User: A glutamate flanked by a leucine and a tyrosine marks this site on a Bacillales phage gp6-like head-tail connector protein.
The target: MDLELLKGFLRIDGSEDDEILAALITSAKNKMLRAGVPEPKDEGSKAQYDIAIMMQVKLEYDPLTGIEIDRLNKAITGTILQLREYGGERDSDIQSSKDIP
The starting nanobody: EVQLVESGGGVVQPGGSLRLSCAASGFTVSRYQIYWYRQAAGIERELIASIRRFDLISYVDSVKGRFTISRDNSENTMYLQMNSLRAEDTGLYYCAALDPGGLGDLLGLYELYWGQGTLVTVSS

Computed backbone of the complex, before any changes:
Amino acid sequence: MDLELLKGFLRIDGSEDDEILAALITSAKNKMLRAGVPEPKDEGSKAQYDIAIMMQVKLEYDPLTGIEIDRLNKAITGTILQLREYGGERDSDIQSSKDIP
Amino acid sequence: EVQLVESGGGVVQPGGSLRLSCAASGFTVSRYQIYWYRQAAGIERELIASIRRFDLISYVDSVKGRFTISRDNSENTMYLQMNSLRAEDTGLYYCAALDPGGLGDLLGLYELYWGQGTLVTVSS
């Protein structure tokens, strides 16, 4: 996940929060892994994965309304389910874990 | 069960102060993102203050310098200190909490919990 891509998504022009943003990226990746979605290797799945990371960071970084939080939650959830559906690569990357139905 | 209960609302004159409290049960406030919203009659609910991950704090411009959001982990309570109150601050005030880290499956992801609200009336 490129920090500059994330900053473009969040419309951030400075670097004052770069350490916080990097920590939020790491946290979001760990959450994806716990949700059964390791970082994909193919370009199509990687693009969806990066969008899910950025939405999670936005949810934690931006001061959002309740409506915006709900919308992001639904979008993140939908993206995670879609990425699990392509799960052949995900399954091979997580040998000790099985999908929960 | 996660529960948030607001208190401290009331009637106050312009220029006065109030301290709103939001007592939490079923979770630890130190681990959550903390929000205060308000809703005046006929208007959509407005975010006015938040404490997010890494102690990022934001205020809407109309309350900056007058309101302070805080939390007290020992009492498991969040607060909104409101000073220099104006008539336009009248409204129903809600606390909310967002779990930023409760991921084990999809069912707990970023769940937002709401209080029932406490009324603040600023009138002469």
């Amino acid at each position: 996940m490129d920090l500059e891509l994330l900053k473009g998504f969040l419309r951030i022009d400075g670097s004052e929060d770069d350490e916080i943003l990097a920590a939020l990226i790491t946290s979001a990746k760990n959450k994806m892994l716990r949700a059964g979605v390791p970082e994909p290797k193919d370009e199509g799945s990687k693009a969806q994965y990066d969008i899910a990371i950025m939405m999670q960071v936005k949810l934690e970084y931006d001061p959002l309304t309740g409506i915006e939080i709900d919308r992001l939650n639904k979008a993140i959830t939908g993206t995670i389910l879609q990425l699990r559906e392509y799960g052949g690569e995900r399954d091979s990357d997580i040998q000790s874990s099985k999908d929960i139905p | 069960e996660v529960q948030l209960v607001e208190s401290g609302g009331g009637v106050v004159q312009p220029g006065g102060s109030l301290r709103l409290s939001c007592a939490a049960s079923g979770f630890t406030v130190s681990r959550y993102q903390i929000y205060w919203y308000r809703q005046a009659a006929g208007i959509e609910r407005e975010l006015i203050a938040s404490i997010r991950r890494f102690d990022l704090i934001s205020y809407v411009d109309s309350v900056k310098g007058r309101f302070t959001i805080s939390r007290d982990n020992s009492e498991n309570t969040m607060y909104l200190q409101m000073n220099s109150l104006r008539a336009e601050d009248t409204g129903l005030y809600y606390c909310a909490a967002l779990d930023p880290g409760g991921l084990g499956d999809l069912l707990g992801l970023y769940e937002l919990y709401w209080g029932q609200g406490t009324l603040v009336t600023v009138s002469s």
How should I read the comparisons?

Expert: Every structure and binding effect here is computed, not measured. Numbering is sequential along each chain, not an antibody scheme. That glutamate is target Glu60. Replacements are always in the binder, and each design is built on and compared with the best design so far.

User: In CDR2, Arg52 hydrogen-bonds to target Tyr61's backbone, and Arg53 forms a salt bridge with target Glu60. Do Arg52 to Glu and Arg53 to Gln push affinity up or down?

Expert: Far down, by prediction. No reliable pose emerges. Losing both arginines and adding an acid near target Glu60 and Asp62 may be responsible.

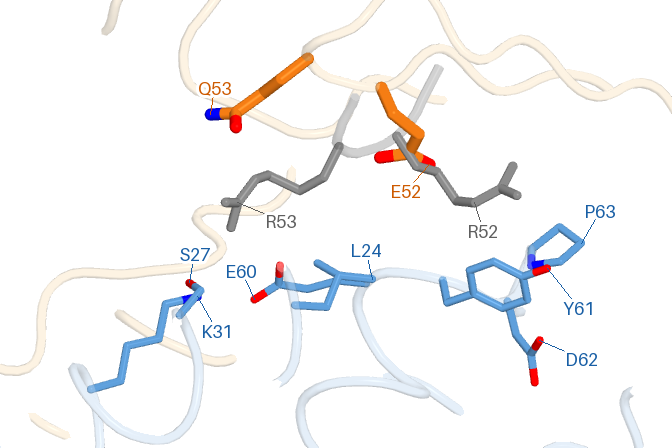
Arg52 to Glu and Arg53 to Gln on the earlier pose, with old side chains gray, new ones orange, and target residues, including Glu60 and Tyr61, blue. These views use one predicted model apiece and draw its polar contacts as dashes; the text follows the consensus of the predictions, so the two can differ.

User: Phe54 in CDR2 rests against target Ile20, Ala23 and Leu24; Tyr110 in CDR3 hydrogen-bonds to target Lys31, Gln56 and Glu60. Would Phe54 to Leu with Tyr110 to Arg hurt the grip?

Expert: Yes, predicted binding weakens greatly. The binder cannot be placed confidently. Either lost aromatic ring could matter.

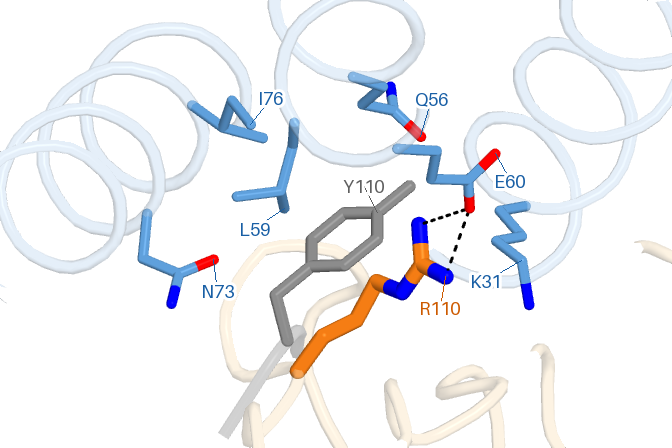
Tyr110 to Arg beside target Lys31, Gln56 and Glu60.

User: Gln33 in CDR1 and Arg53 both meet target Glu60, while Leu106 in CDR3 grazes target Arg84. Good or bad for binding: Gln33 to Ser, Arg53 to Tyr and Leu106 to Trp?

Expert: Very bad, as modelled. Without a dependable pose, no single replacement can be blamed.

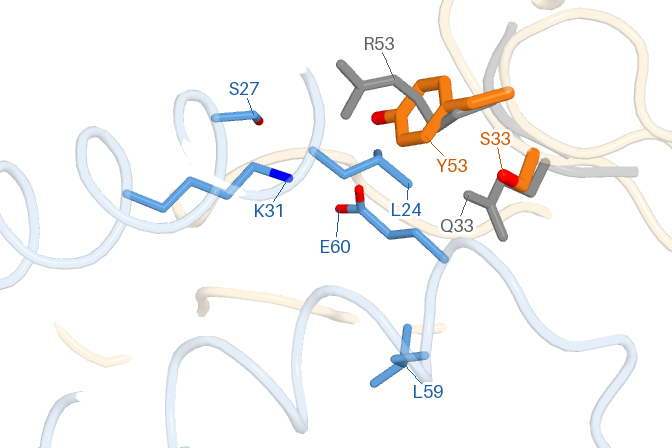
Arg53 to Tyr and Gln33 to Ser near target Leu24 and Glu60.

User: In CDR3, Pro100's backbone hydrogen-bonds to target Lys31, and Leu103 brushes target Arg34. Tell me whether Pro100 to Ile with Leu103 to Tyr affects binding.

Expert: It seems to: predicted binding improves, and both carry forward. Ile100 keeps the backbone bond and also lies against target Glu60. Tyr103 finds no lasting contact, and binder Leu56 leaves target Ile20. Isoleucine's added packing may help, though its effect is not isolated.

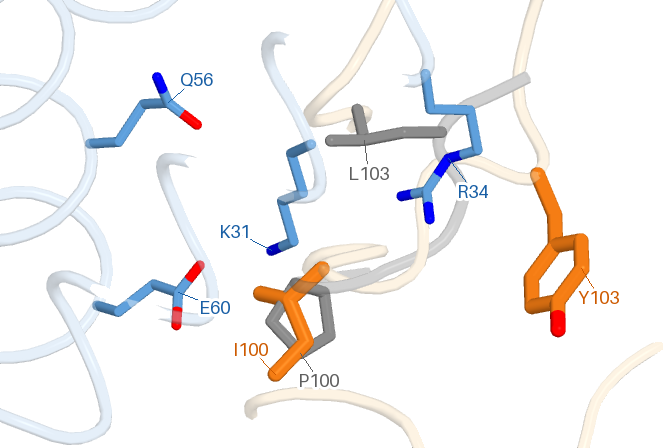
Pro100 to Ile and Leu103 to Tyr near target Lys31, Arg34 and Glu60.

User: Gln33 touches target Glu60, while CDR3's Leu98 and Leu109 touch target Leu59 and Ile80 respectively. Are Gln33 to His, Leu98 to Met and Leu109 to Trp an improvement or a regression?

Expert: A large predicted regression. His33 keeps its contact, Met98 adds target Ile69, and Trp109 adds target Lys31 and Ala35. These richer contacts don't explain the decline.

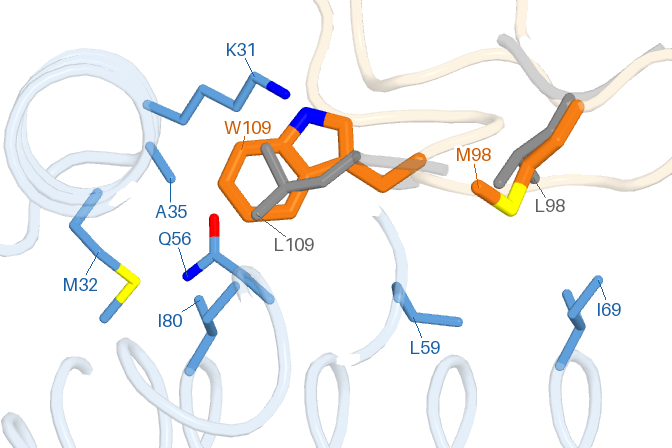
Leu109 to Trp and Leu98 to Met among target Lys31, Leu59, Ile69 and Ile80.

User: Arg53 pairs with target Glu60 but sits near positively charged target Lys31. Val29 in CDR1 and Leu106 currently lack stable contacts. State whether Val29 to Leu, Arg53 to Val and Leu106 to Trp are favourable or unfavourable.

Expert: Favourable, by prediction, and all three are kept. Val53 nestles against target Leu24 and Glu60, and Trp106 covers target Ala35, Thr77, Ile80, Leu81 and Arg84. Binder Tyr110 loses its bond to target Lys31. Less charge repulsion or more hydrophobic burial may outweigh the lost polar bonds.

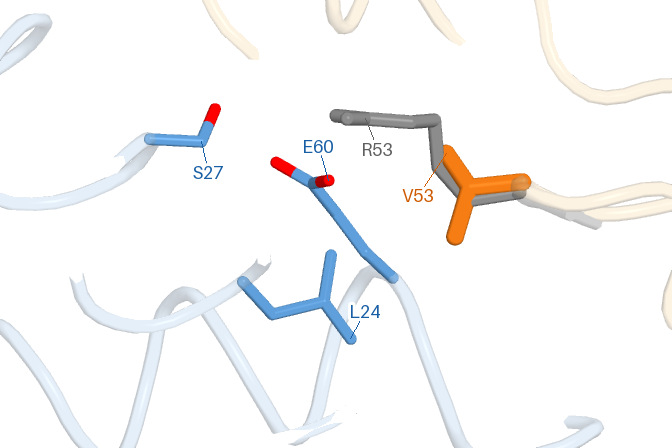
Arg53 to Val beside target Leu24, Ser27 and Glu60.

User: Gly101 has no regular partner, Tyr103 skims target Arg34, and Tyr110 bonds to target Gln56 and Glu60. Do Gly101 to Asp, Tyr103 to Ile and Tyr110 to Arg move affinity up or down?

Expert: Sharply down, as computed. Asp101 and Ile103 make little or no contact. Arg110 forms a salt bridge with target Glu60, but approaches target Lys31 and abandons target Gln56, Asn73 and Ile76. A neutral ring probably suits this mixed-charge patch better.

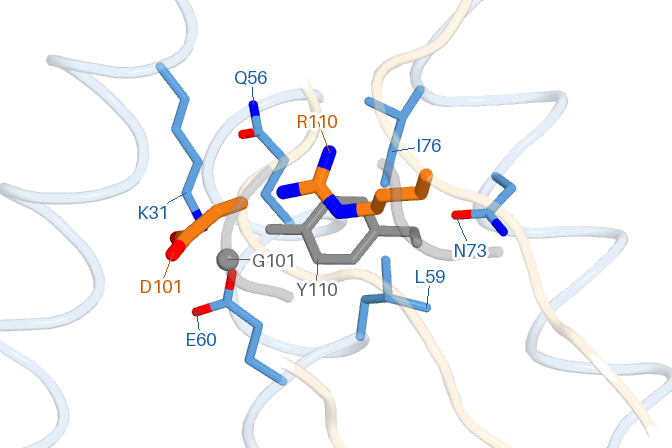
Tyr110 to Arg and Gly101 to Asp near target Lys31, Gln56 and Glu60.

User: Tyr35 in CDR1 leans on target Ile69, and Tyr110 also lies against target Leu59 and Ile76. Would Tyr35 to Leu with Tyr110 to Ile hurt the grip?

Expert: Yes, binding is expected to weaken severely. No trustworthy pose results. Isoleucine cannot make Tyr110's side-chain hydrogen bonds, a plausible cause, though losing Tyr35 may contribute.

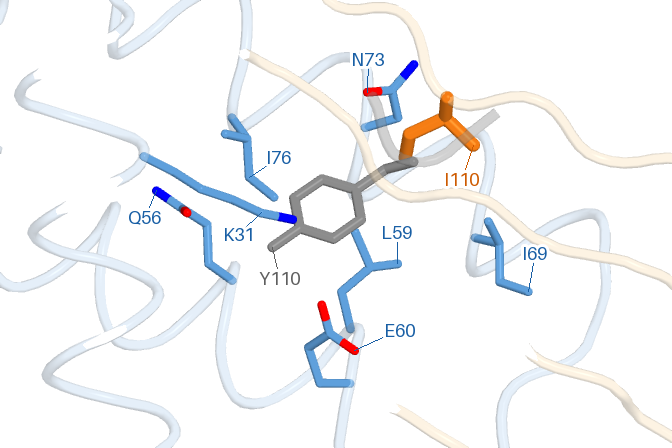
Tyr110 to Ile among target Gln56, Leu59, Glu60 and Ile76.

User: Arg52 lies along target Tyr61, Asp62 and Pro63. In CDR3, Glu111 grazes target Asn73 and Leu112 meets target Ile69. Good or bad: Arg52 to Lys, Glu111 to Tyr and Leu112 to Ser?

Expert: Bad, by a wide predicted margin. The pose is uncertain. Lysine preserves the charge, so arginine's shape may matter, or serine may leave target Ile69 uncovered.

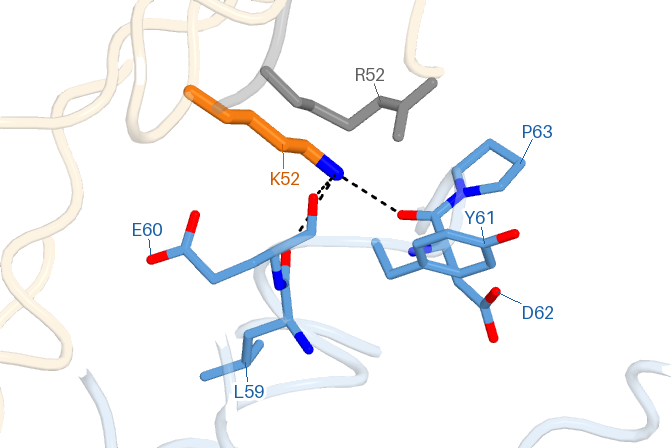
Arg52 to Lys beside target Tyr61, Asp62 and Pro63.

User: Gln33 touches target Glu60 and bonds to its backbone, Gly104 brushes target Arg34, and Trp106 covers the patch around target Ile80. Tell me whether Gln33 to Asn, Gly104 to Val and Trp106 to Ile affect binding.

Expert: They don't appear to: predicted binding is about level, and the best design so far stands. Asn33 keeps the hydrogen bond, while Val104 and Ile106 hold no steady contact. Tryptophan's broad packing may therefore matter less than it appears to.

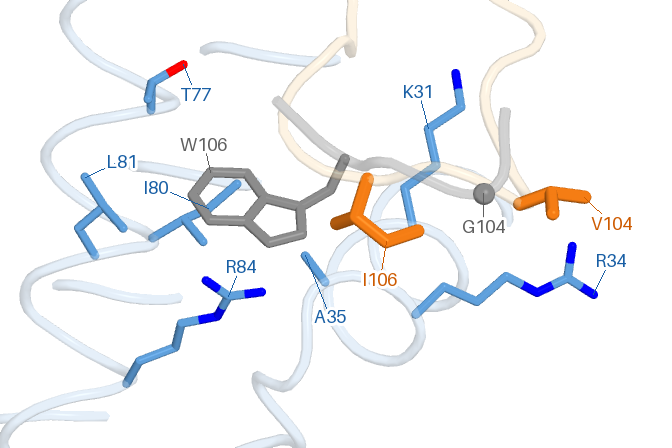
Trp106 to Ile and Gly104 to Val near target Arg34, Ile80 and Arg84.

User: Arg52 bonds to target Tyr61, Val53 touches target Leu24 and Glu60, and nearby binder Asp55 has no stable partner. Are Arg52 to Asn, Val53 to Arg and Asp55 to Gly an improvement or a regression?

Expert: A steep regression, as modelled. No convincing pose appears. Asparagine may be too short to replace Arg52, and Arg53 could restore the repulsion with target Lys31.

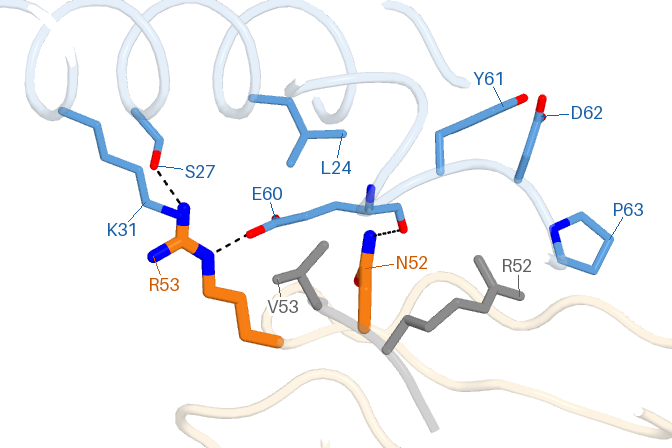
Arg52 to Asn and Val53 to Arg near target Lys31, Glu60 and Tyr61.

User: The backbones of Ile100 and Gly102 hydrogen-bond to target Lys31 and Arg34 respectively. State whether Ile100 to Phe with Gly102 to Leu is favourable or unfavourable.

Expert: Strongly unfavourable, by prediction. Placement becomes unreliable, perhaps because bulkier side chains distort a loop whose backbone runs close to the target.

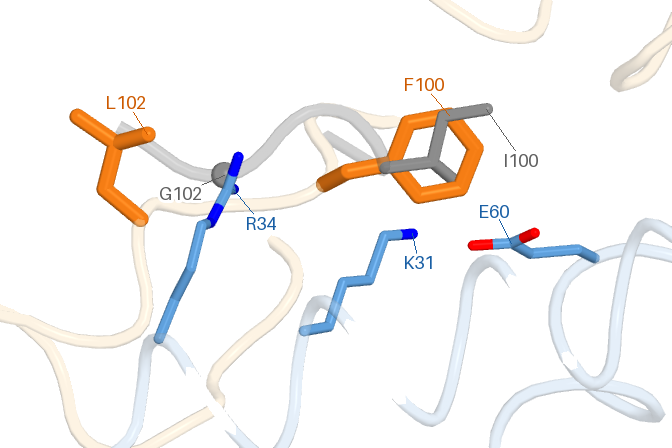
Ile100 to Phe and Gly102 to Leu beside target Lys31, Arg34 and Glu60.

User: Gly102 has that bond to target Arg34, and Leu109 now rests on target Lys31. Do Gly102 to Ile and Leu109 to Glu push affinity up or down?

Expert: A long way down, as computed. Ile102 loses the backbone bond, Glu109 forms no salt bridge, and binder Tyr110 loses its bond to target Glu60. The loop may need glycine's flexibility, leucine's packing, or both.

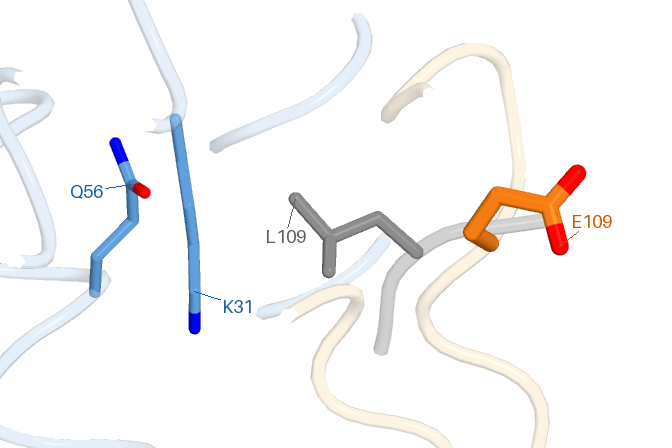
Leu109 to Glu near target Lys31 and Gln56.

User: Ser50 in CDR2 skims target Pro63, Arg52 bonds to target Tyr61, and Ile100 meets target Lys31 and Glu60. Would Ser50 to Val, Arg52 to Gln and Ile100 to Pro hurt the grip?

Expert: Yes, modelled binding weakens greatly. The pose is unresolved, as in every design lacking Arg52. That suggests the arginine matters, although it is never replaced alone.

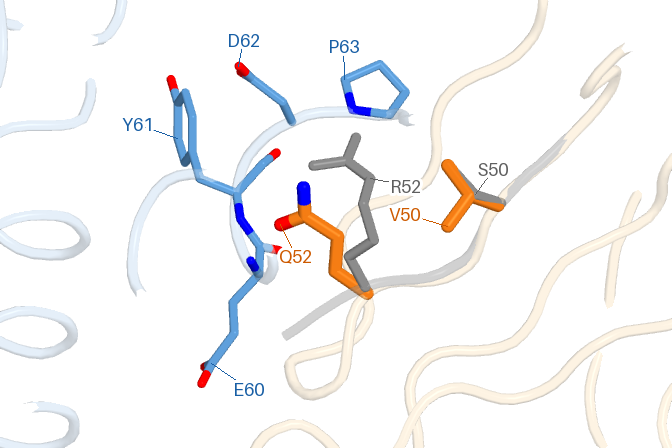
Arg52 to Gln and Ser50 to Val on the earlier pose, beside target Tyr61 and Pro63.

User: Arg31 in CDR1 and Asp55 lack consistent contacts, and Gly104 just reaches target Arg34. Good or bad: Arg31 to Asp, Asp55 to Gly and Gly104 to Thr?

Expert: Good, by prediction, and all three carry forward. Asp31 and Gly55 have no steady partners either, and Thr104 only grazes target Arg34. Their contacts don't explain the gain; loop shape or charge distribution might.

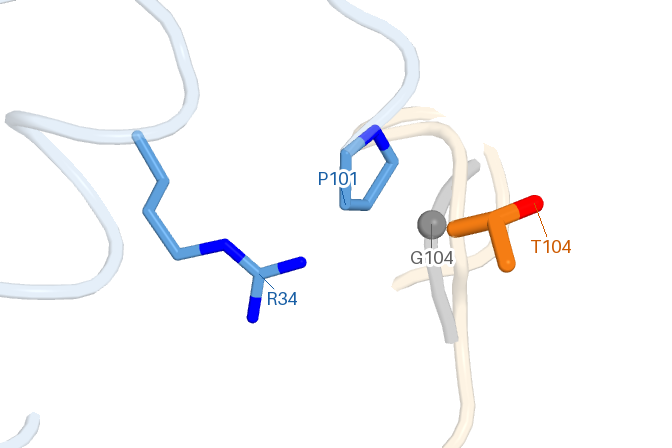
Gly104 to Thr with target Arg34 and Pro101.

User: Tyr35 meets target Ile69. Tyr103 now lies against and hydrogen-bonds to target Arg34, which Thr104 brushes. Are Tyr35 to Ile, Tyr103 to Trp and Thr104 to Trp an improvement or a regression?

Expert: A major predicted regression. No secure pose emerges. Adjacent tryptophans may crowd the loop, and either tyrosine's contacts could be missed.

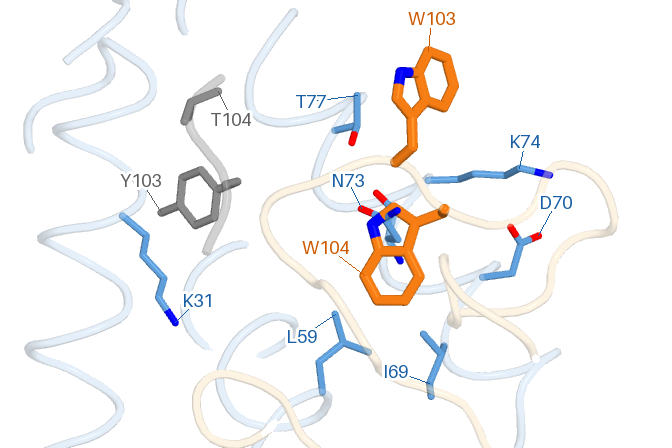
Tyr103 to Trp and Thr104 to Trp on the earlier pose, with target Lys31, Ile69 and Asn73.

User: Which design is best overall?

Expert: The one combining Val29 to Leu, Arg31 to Asp, Arg53 to Val, Asp55 to Gly, Pro100 to Ile, Leu103 to Tyr, Gly104 to Thr and Leu106 to Trp. It is predicted to bind far better than the start, with a confidently modelled interface.
Its sequence: EVQLVESGGGVVQPGGSLRLSCAASGFTLSDYQIYWYRQAAGIERELIASIRVFGLISYVDSVKGRFTISRDNSENTMYLQMNSLRAEDTGLYYCAALDIGGYTDWLGLYELYWGQGTLVTVSS

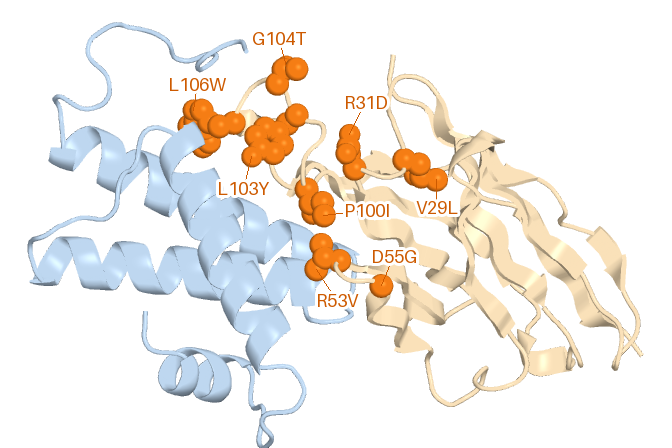
The final complex, target pale blue and binder pale orange, with side chains that differ from the start as orange spheres.

User: What does this target want from a binder?

Expert: The predictions favour tyrosine at binder position 110, combining ring packing with hydrogen bonds to target Gln56 and Glu60, and arginine at 52, lying along target Tyr61 through Pro63. Around these they favour hydrophobic contacts: binder Val53 and Phe54 against target Leu24, binder Tyr35 and Leu112 against target Ile69, and binder Leu109 against target Lys31. In CDR3, Ile100, Gly102 and Tyr103 appear to suit the helix bearing target Lys31 and Arg34, while binder Trp106 seems replaceable.

The predictions argue against losing binder Arg52 or Tyr110, putting positive charge near target Lys31, or adding bulk at binder position 102. Since the replacements come in groups, each of these preferences remains an inference.